Client: The target is an organic solvent tolerance-like N-terminal domain-containing protein from an unclassified Arcobacter. What chemical problem does its site pose?

Consultant: It combines exposed strand backbone, which needs hydrogen-bond partners, with hydrophobic side chains flanked by charges. A binder has to replace the water around polar groups while covering the greasy ones. All structures and binding outcomes here are predictions, and none is measured.

Client: The target sequence is: MMKYLISLLIITALFSQAKETPKNQLIIDAEQFEAHDNKGLSIFTGNVKMTRVKDKLDSDILEVYMTPLKKGASKQKRVVLKYIAIGNVSFEIFTKGKHYKGRGEKVIYKPTILEYEIIGKGSIKELTEDKTLIGDRIILNQTTGESKVSGNKNKPVRFIMQIESK

The starting 82-residue minibinder is: DDDEIYLPDYKDKDGKLVREGVKVSDDAEPMVNRWKAPKDQLYSSVNMAVELFQALGYIVLEVEIDEDDNSFTLTAVADDDN

Folding the sequences together gives this model.
Amino acid sequence: MMKYLISLLIITALFSQAKETPKNQLIIDAEQFEAHDNKGLSIFTGNVKMTRVKDKLDSDILEVYMTPLKKGASKQKRVVLKYIAIGNVSFEIFTKGKHYKGRGEKVIYKPTILEYEIIGKGSIKELTEDKTLIGDRIILNQTTGESKVSGNKNKPVRFIMQIESK
Amino acid sequence: DDDEIYLPDYKDKDGKLVREGVKVSDDAEPMVNRWKAPKDQLYSSVNMAVELFQALGYIVLEVEIDEDDNSFTLTAVADDDN
Repeated sequence: MMKYLISLLIITALFSQAKETPKNQLIIDAEQFEAHDNKGLSIFTGNVKMTRVKDKLDSDILEVYMTPLKKGASKQKRVVLKYIAIGNVSFEIFTKGKHYKGRGEKVIYKPTILEYEIIGKGSIKELTEDKTLIGDRIILNQTTGESKVSGNKNKPVRFIMQIESK
Repeated sequence: DDDEIYLPDYKDKDGKLVREGVKVSDDAEPMVNRWKAPKDQLYSSVNMAVELFQALGYIVLEVEIDEDDNSFTLTAVADDDN
């Protein structure tokens, strides 16, 4: 069971960091961009649409947390620590020959520990093999290869896959 | 023509270095992002957007600021293999 959930870790392509040397354009449509320098926080608000080639993410808000500035005398290199997409989140990702669609009320990605969390009526479907994972909270950790899925008190965890008969 | 173009240092109107000189592919496709900023946060938003895209590994080519509209446009390219 857990080994099949490991394949869902390929979702990382949309949130790839500079370490993978992105080759494609990044477009983030939003009604407003707001900076909070002391927190290293960038906030995109209002019908957020993030596109990278064929990969897409839609949300009401996208928060991007970078390394906070420190009072050193030297120029500081910054990295992204966390992405948080909030409100009517949906995404579509093509990576390593797989096609994923997912949704939730909130999606958190921490690139430093390679961990994804989908919160609130979460679902993710891998369309190539027609596999679906549904839960109120879905946690995927690429470092350990582990995944956890929780339902809410009225809906259990659901894993749906198609088995091709011959 | 050459496969790469050398872009010199990019400095703002005050002479402050925004981006060091860098080579880019001559067939790199520019990406353009435009956002409004909160009133009174235009320049800090520009700064953060530049730092964000640089942290993601993009090369910032230009920032155009529209003070009347309180918005800015960030033009960048991906750093493809040479």

How do they meet?

Consultant: A binder strand runs along the target's Gln25 to Phe33, and a binder helix covers the target's Phe33, Phe44, Val64 and Met66. Each design is compared with the reference, the best binder so far.

Client: What about mutating the binder's proline 30 to aspartate, methionine 31 to arginine, asparagine 33 to isoleucine and leucine 56 to methionine?

Consultant: The set is expected to reduce affinity sharply, with no reliable binding arrangement. In the reference, Pro30's backbone bonds to target Gln25, Met31 lies against target Gln25 and Leu26, and Leu56 meets target Val80. Asn33 hydrogen-bonds to the target backbone at Leu26 and Ile28, which an isoleucine side chain cannot do, though no single mutation can be blamed.

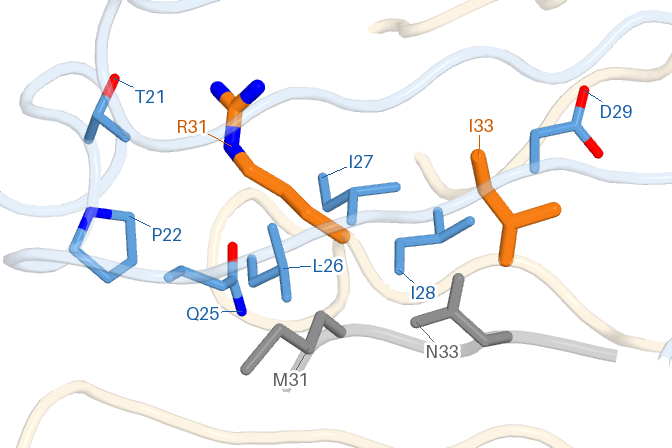
Asparagine 33 to isoleucine and methionine 31 to arginine near target Gln25 to Asp29, with old side chains gray, new ones orange and target residues blue. Dashes in these pictures mark polar contacts in a single prediction; the text follows the consensus of the predictions, so the two can differ.

Client: And methionine 31 to lysine, serine 45 to aspartate, alanine 55 to leucine and aspartate 81 to glutamate?

Consultant: These are computed to be very unfavorable, and the binder's placement becomes uncertain. Ser45 rests on target Phe33, where a carboxylate could be costly to bury. Lysine puts a charge into Met31's packing site, and leucine adds bulk where Ala55 grazes target Met66, Arg78 and Val79. Asp81 has no lasting contact. Their effects cannot be separated.

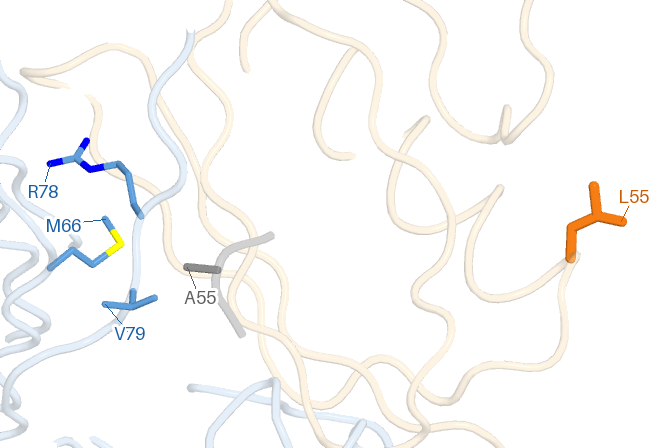
Alanine 55 to leucine, overlaid on the earlier pose, beside target Met66, Arg78 and Val79.

Client: Asparagine 33 to threonine, tryptophan 35 to phenylalanine, glutamine 41 to asparagine and leucine 56 to phenylalanine?

Consultant: This combination is predicted to destabilize the complex greatly, leaving no trustworthy structure. Trp35 packs against target Phe33 and Phe44 and hydrogen-bonds to the backbone of target Ile28. Phenylalanine lacks its ring NH, and Asn33's amide goes too, so lost backbone bonds may contribute. So might extra bulk at 56, while Gln41 only brushes the target.

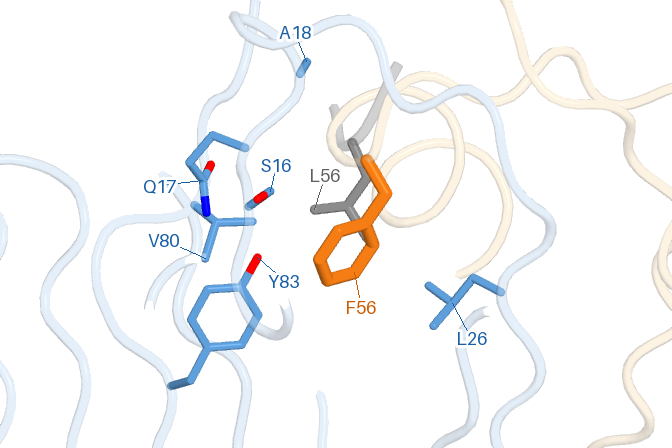
Leucine 56 to phenylalanine, overlaid on the earlier pose, near target Leu26, Val80 and Tyr83.

Client: Aspartate 80 to histidine?

Consultant: Predicted affinity stays about level. This loop residue trades a glancing contact with target Pro22 and Lys23 for one with target Glu20, so its charge seems to matter little.

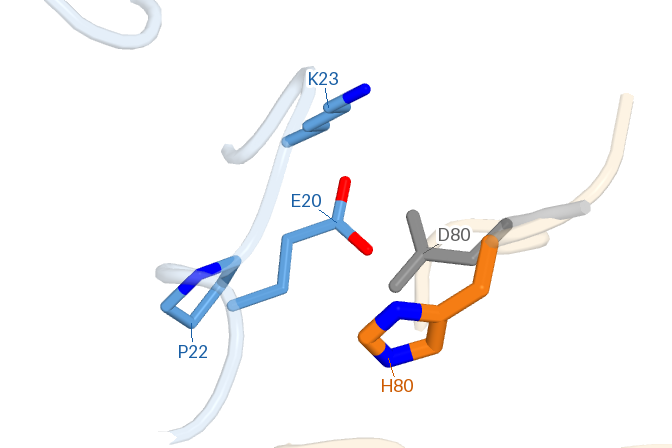
Aspartate 80 to histidine near target Glu20, Pro22 and Lys23.

Client: Tyrosine 58 to phenylalanine?

Consultant: That is computed to be neutral. The hydrogen bond to target Asn24's backbone disappears, but the ring still sits against target Asn24 and Leu26. The hydroxyl appears dispensable.

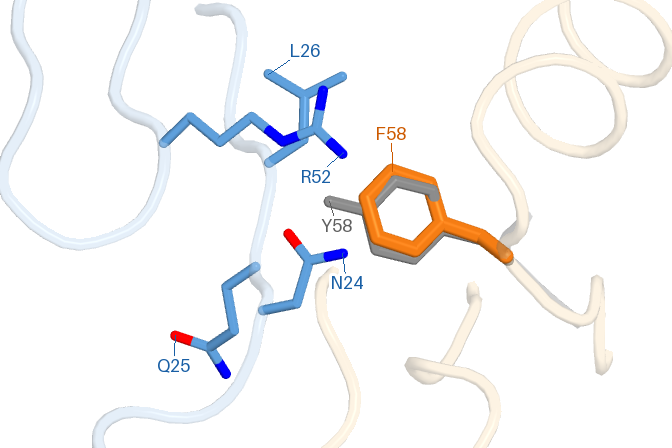
Tyrosine 58 to phenylalanine near target Asn24 and Leu26, with the old binder overlaid on the new pose.

Client: Asparagine 33 to serine by itself?

Consultant: It is expected to reduce affinity severely. Serine only skims target Ile27 and Ile28, apparently too short to make the amide's backbone bonds. Binder Met31 and Phe53 also lose their packing on target Leu26. A new salt bridge from binder Asp27 to target Lys23, and a switch of binder Tyr58's hydrogen bond to target Leu26, do not compensate.

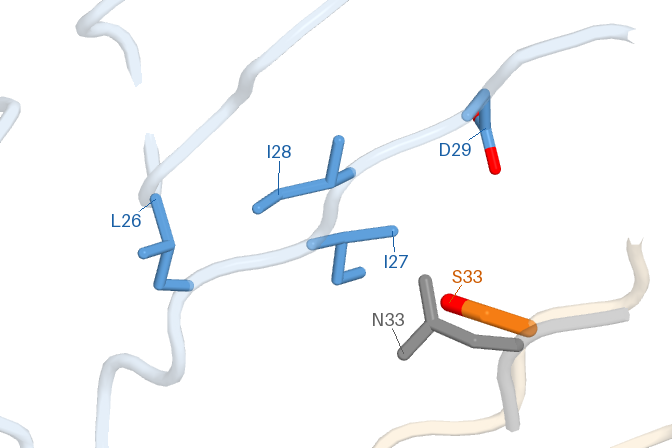
Asparagine 33 to serine beside target Leu26 to Asp29.

Client: And asparagine 33 to proline?

Consultant: Proline is predicted to destabilize the complex heavily, and no dependable binding mode emerges. It offers neither a polar side chain nor a backbone NH, and it tends to distort strands. Like serine, it probably cannot replace Asn33's hold on the target strand.

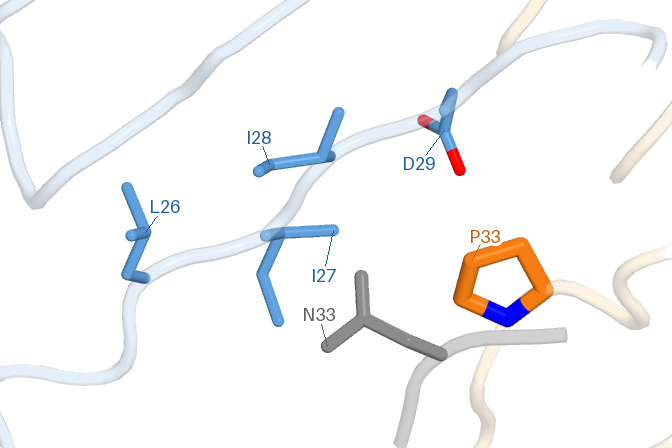
Asparagine 33 to proline beside target Leu26 to Asp29.

Client: Serine 45 to alanine?

Consultant: This is computed to be favorable, and the design becomes the reference. Both residues pack against target Phe33. Alanine plausibly wins because it brings no hydroxyl to that nonpolar ring and suits a helix better.

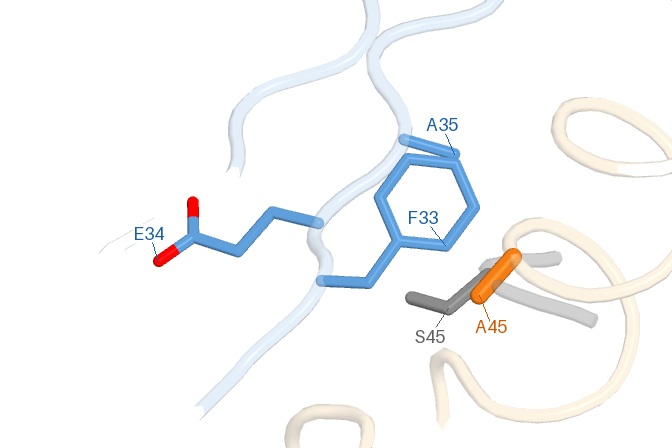
Serine 45 to alanine beside target Phe33, Glu34 and Ala35.

Client: Serine 44 to aspartate?

Consultant: No real change in affinity is expected, so the reference stands. Serine lightly touches target Ala35 and Asp37, and aspartate only Ala35, while binder Ala55 gains packing on target Val79. This helix position seems peripheral enough to tolerate a charge.

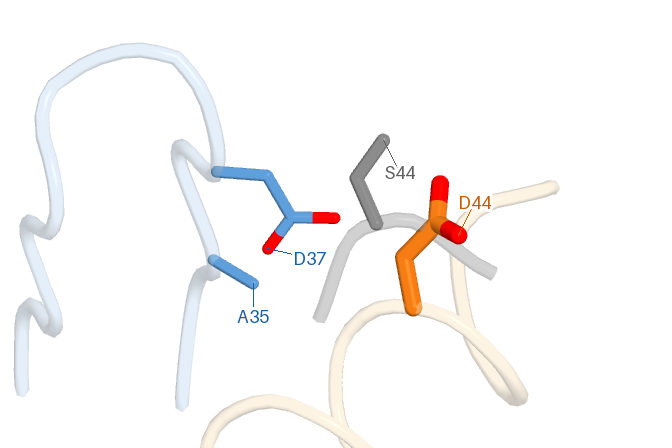
Serine 44 to aspartate near target Ala35 and Asp37.

Client: Aspartate 12 to valine?

Consultant: It is expected to enhance affinity and is carried forward. Neither residue keeps a contact with the target, so the interface does not explain it. Valine favors strands and might steady the binder's own fold here.

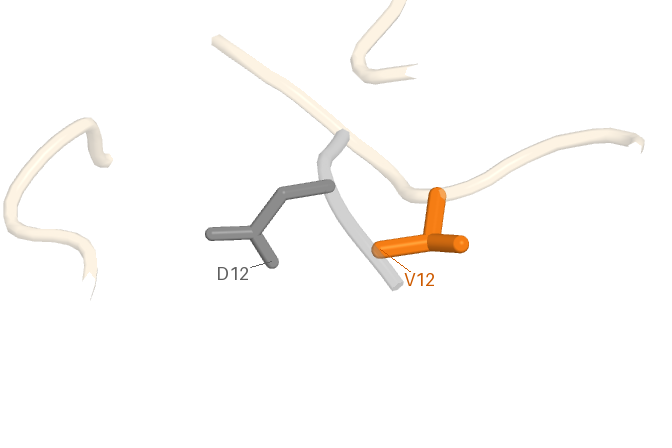
Aspartate 12 to valine, with the old binder overlaid on the new pose and no target residue close enough to draw.

Client: Proline 30 to isoleucine, tryptophan 35 to phenylalanine, alanine 45 to threonine and methionine 48 to alanine?

Consultant: Together they are computed to be strongly unfavorable, with no credible docked structure. Met48 spans target Phe33, Ala35, Asp37, Gly40 and Met66, a surface alanine could hardly cover. Threonine returns a hydroxyl to position 45, Trp35 shrinks, and the loop that bonds to target Gln25 loses its proline. Any of these could contribute.

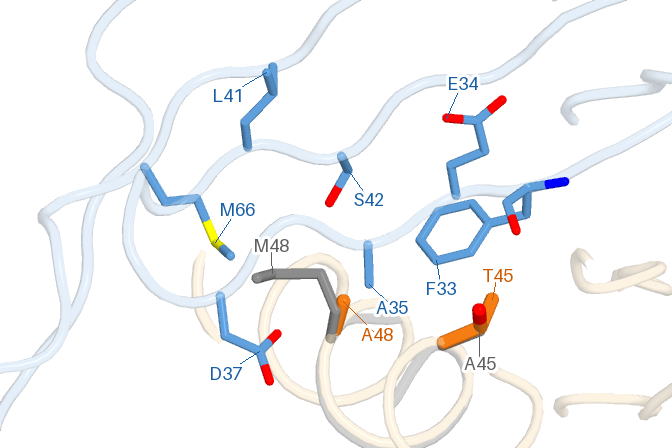
Methionine 48 to alanine and alanine 45 to threonine, overlaid on the earlier pose, near target Phe33, Ala35 and Met66.

Client: Isoleucine 5 to leucine, glutamate 29 to tyrosine, asparagine 33 to lysine and aspartate 40 to glycine?

Consultant: This set is predicted to stabilize the complex, making it the new reference. Lys33 gives up asparagine's backbone bonds but forms a salt bridge with target Asp29, and the binder shifts. Its Met31 moves from target Gln25 and Leu26 to Ile27. Its Trp35 loses the bond to target Ile28 and gains packing on target Ala30 and Gln32.

Binder Tyr29 just grazes target Thr21, where glutamate's backbone bonded to target Gln25, and positions 5 and 40 make no lasting contact. Lysine's reach and charge may supply an anchor that serine and proline cannot, but its contribution is not isolated.

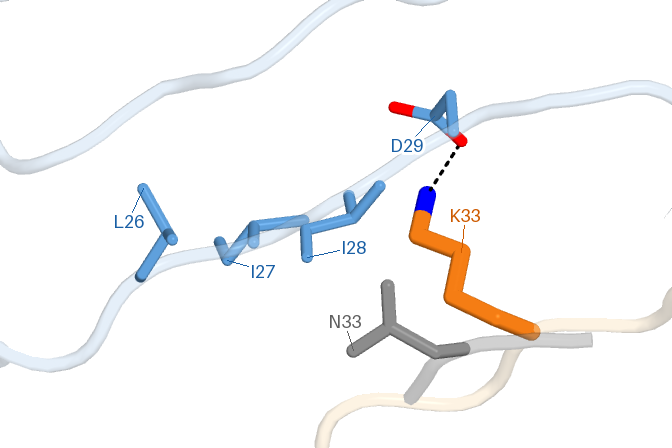
Asparagine 33 to lysine beside target Leu26 to Asp29.

Client: Aspartate 9 to glutamate, tyrosine 29 to phenylalanine, leucine 52 to valine and leucine 56 to valine?

Consultant: A large reduction in affinity is expected. Leu52 reaches target Phe33, Phe44, Val64 and Met66, whereas the shorter valine keeps only Met66. Val56 still meets target Leu26, binder Phe29 gains contacts with target Pro22 and Gln25, and position 9 stays off the interface. Other contacts come and go, but poorer hydrophobic filling at 52 is the likeliest cause, unproven within this group.

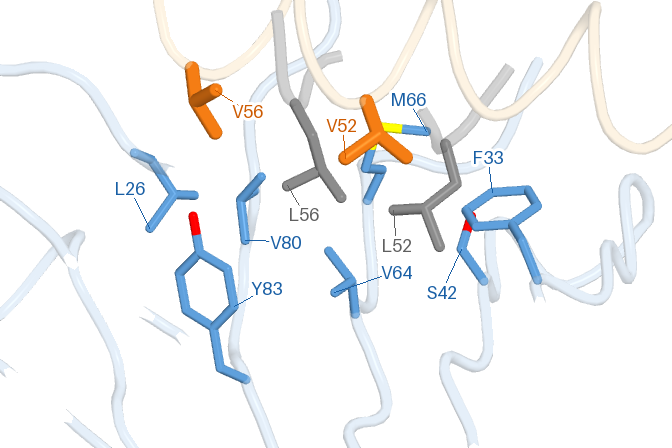
Leucine 52 to valine and leucine 56 to valine near target Leu26, Phe33, Val64 and Met66.

Client: Alanine 28 to serine?

Consultant: The complex is predicted to be about as stable as the reference. Neither side chain engages the target consistently from this loop.

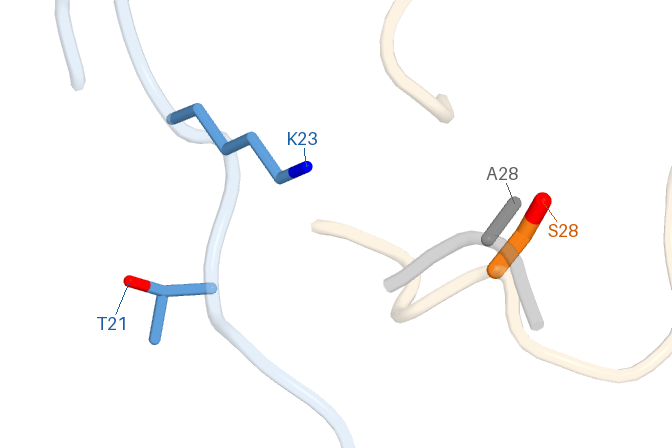
Alanine 28 to serine near target Thr21 and Lys23.

Client: Tyrosine 43 to phenylalanine?

Consultant: Computed affinity hardly moves. Although it belongs to the binding helix, this residue has no steady target contact with or without its hydroxyl.

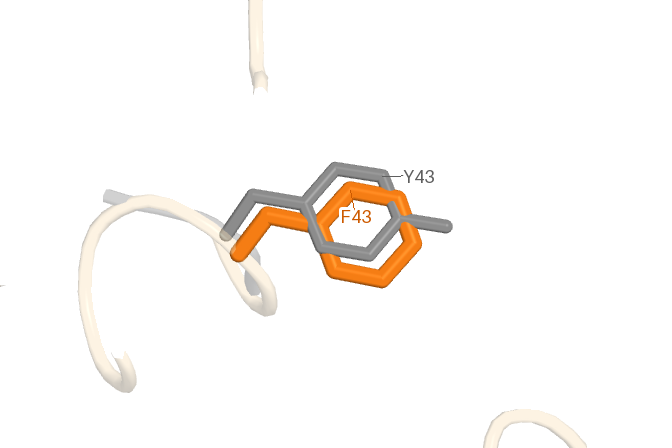
Tyrosine 43 to phenylalanine, with no target residue close enough to draw.

Client: Methionine 48 to leucine?

Consultant: The mutation is computed to be neutral and is not kept. Leucine retains target Phe33 and Ala35, exchanging Asp37 and Gly40 for Ser42 and Met66. A similarly sized hydrophobic residue apparently serves equally well.

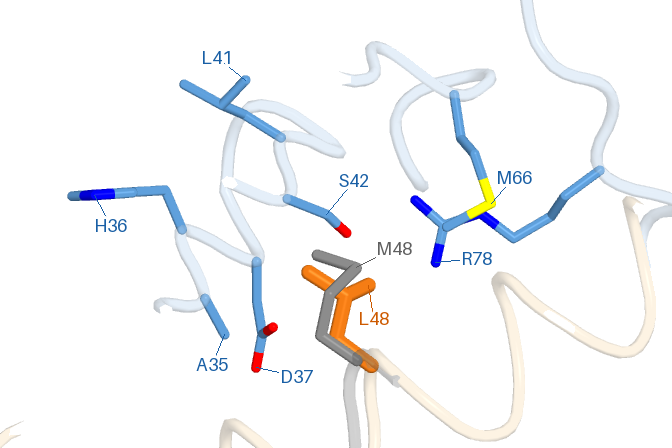
Methionine 48 to leucine near target Ala35, Asp37, Ser42 and Met66.

Client: Which design is best overall?

Consultant: The one carrying Leu5, Val12, Tyr29, Lys33, Gly40 and Ala45. It has a confidently modelled interface and is expected to bind far more tightly than the start.

Its sequence is: DDDELYLPDYKVKDGKLVREGVKVSDDAYPMVKRWKAPKGQLYSAVNMAVELFQALGYIVLEVEIDEDDNSFTLTAVADDDN

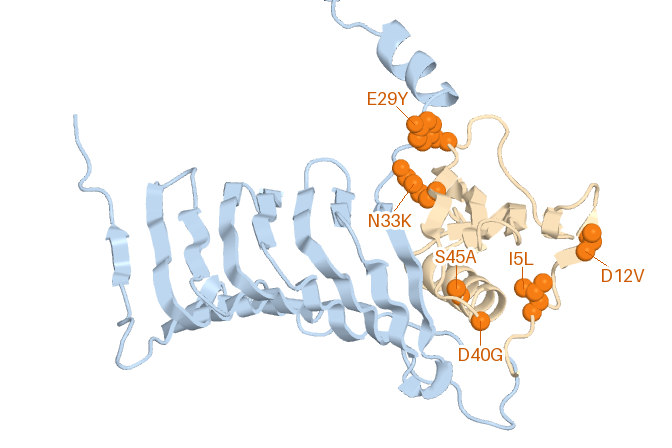
The final complex, with the target pale blue, the binder pale orange and side chains that differ from the start as orange spheres.

Client: What does this target want from a binder?

Consultant: The predictions favor hydrophobic cover around target Phe33, supplied by the binder's Trp35, a small nonpolar Ala45, Ala49, methionine or leucine at 48, Leu52 and Phe72. Binder Phe53, Leu56 and an aromatic ring at 58 extend that cover toward target Ile28 and Leu26.

Along the strand, they favor backbone pairing from binder Lys36 to target Glu31 and Phe33, plus a polar anchor at binder position 33: asparagine for the target backbone or, in the best design, lysine for target Asp29.

They disfavor serine or proline at 33. Shrinking binder residues 35, 48 or 52, or putting a charge at 31 or 45, also looks risky, though that evidence comes only from combined mutations.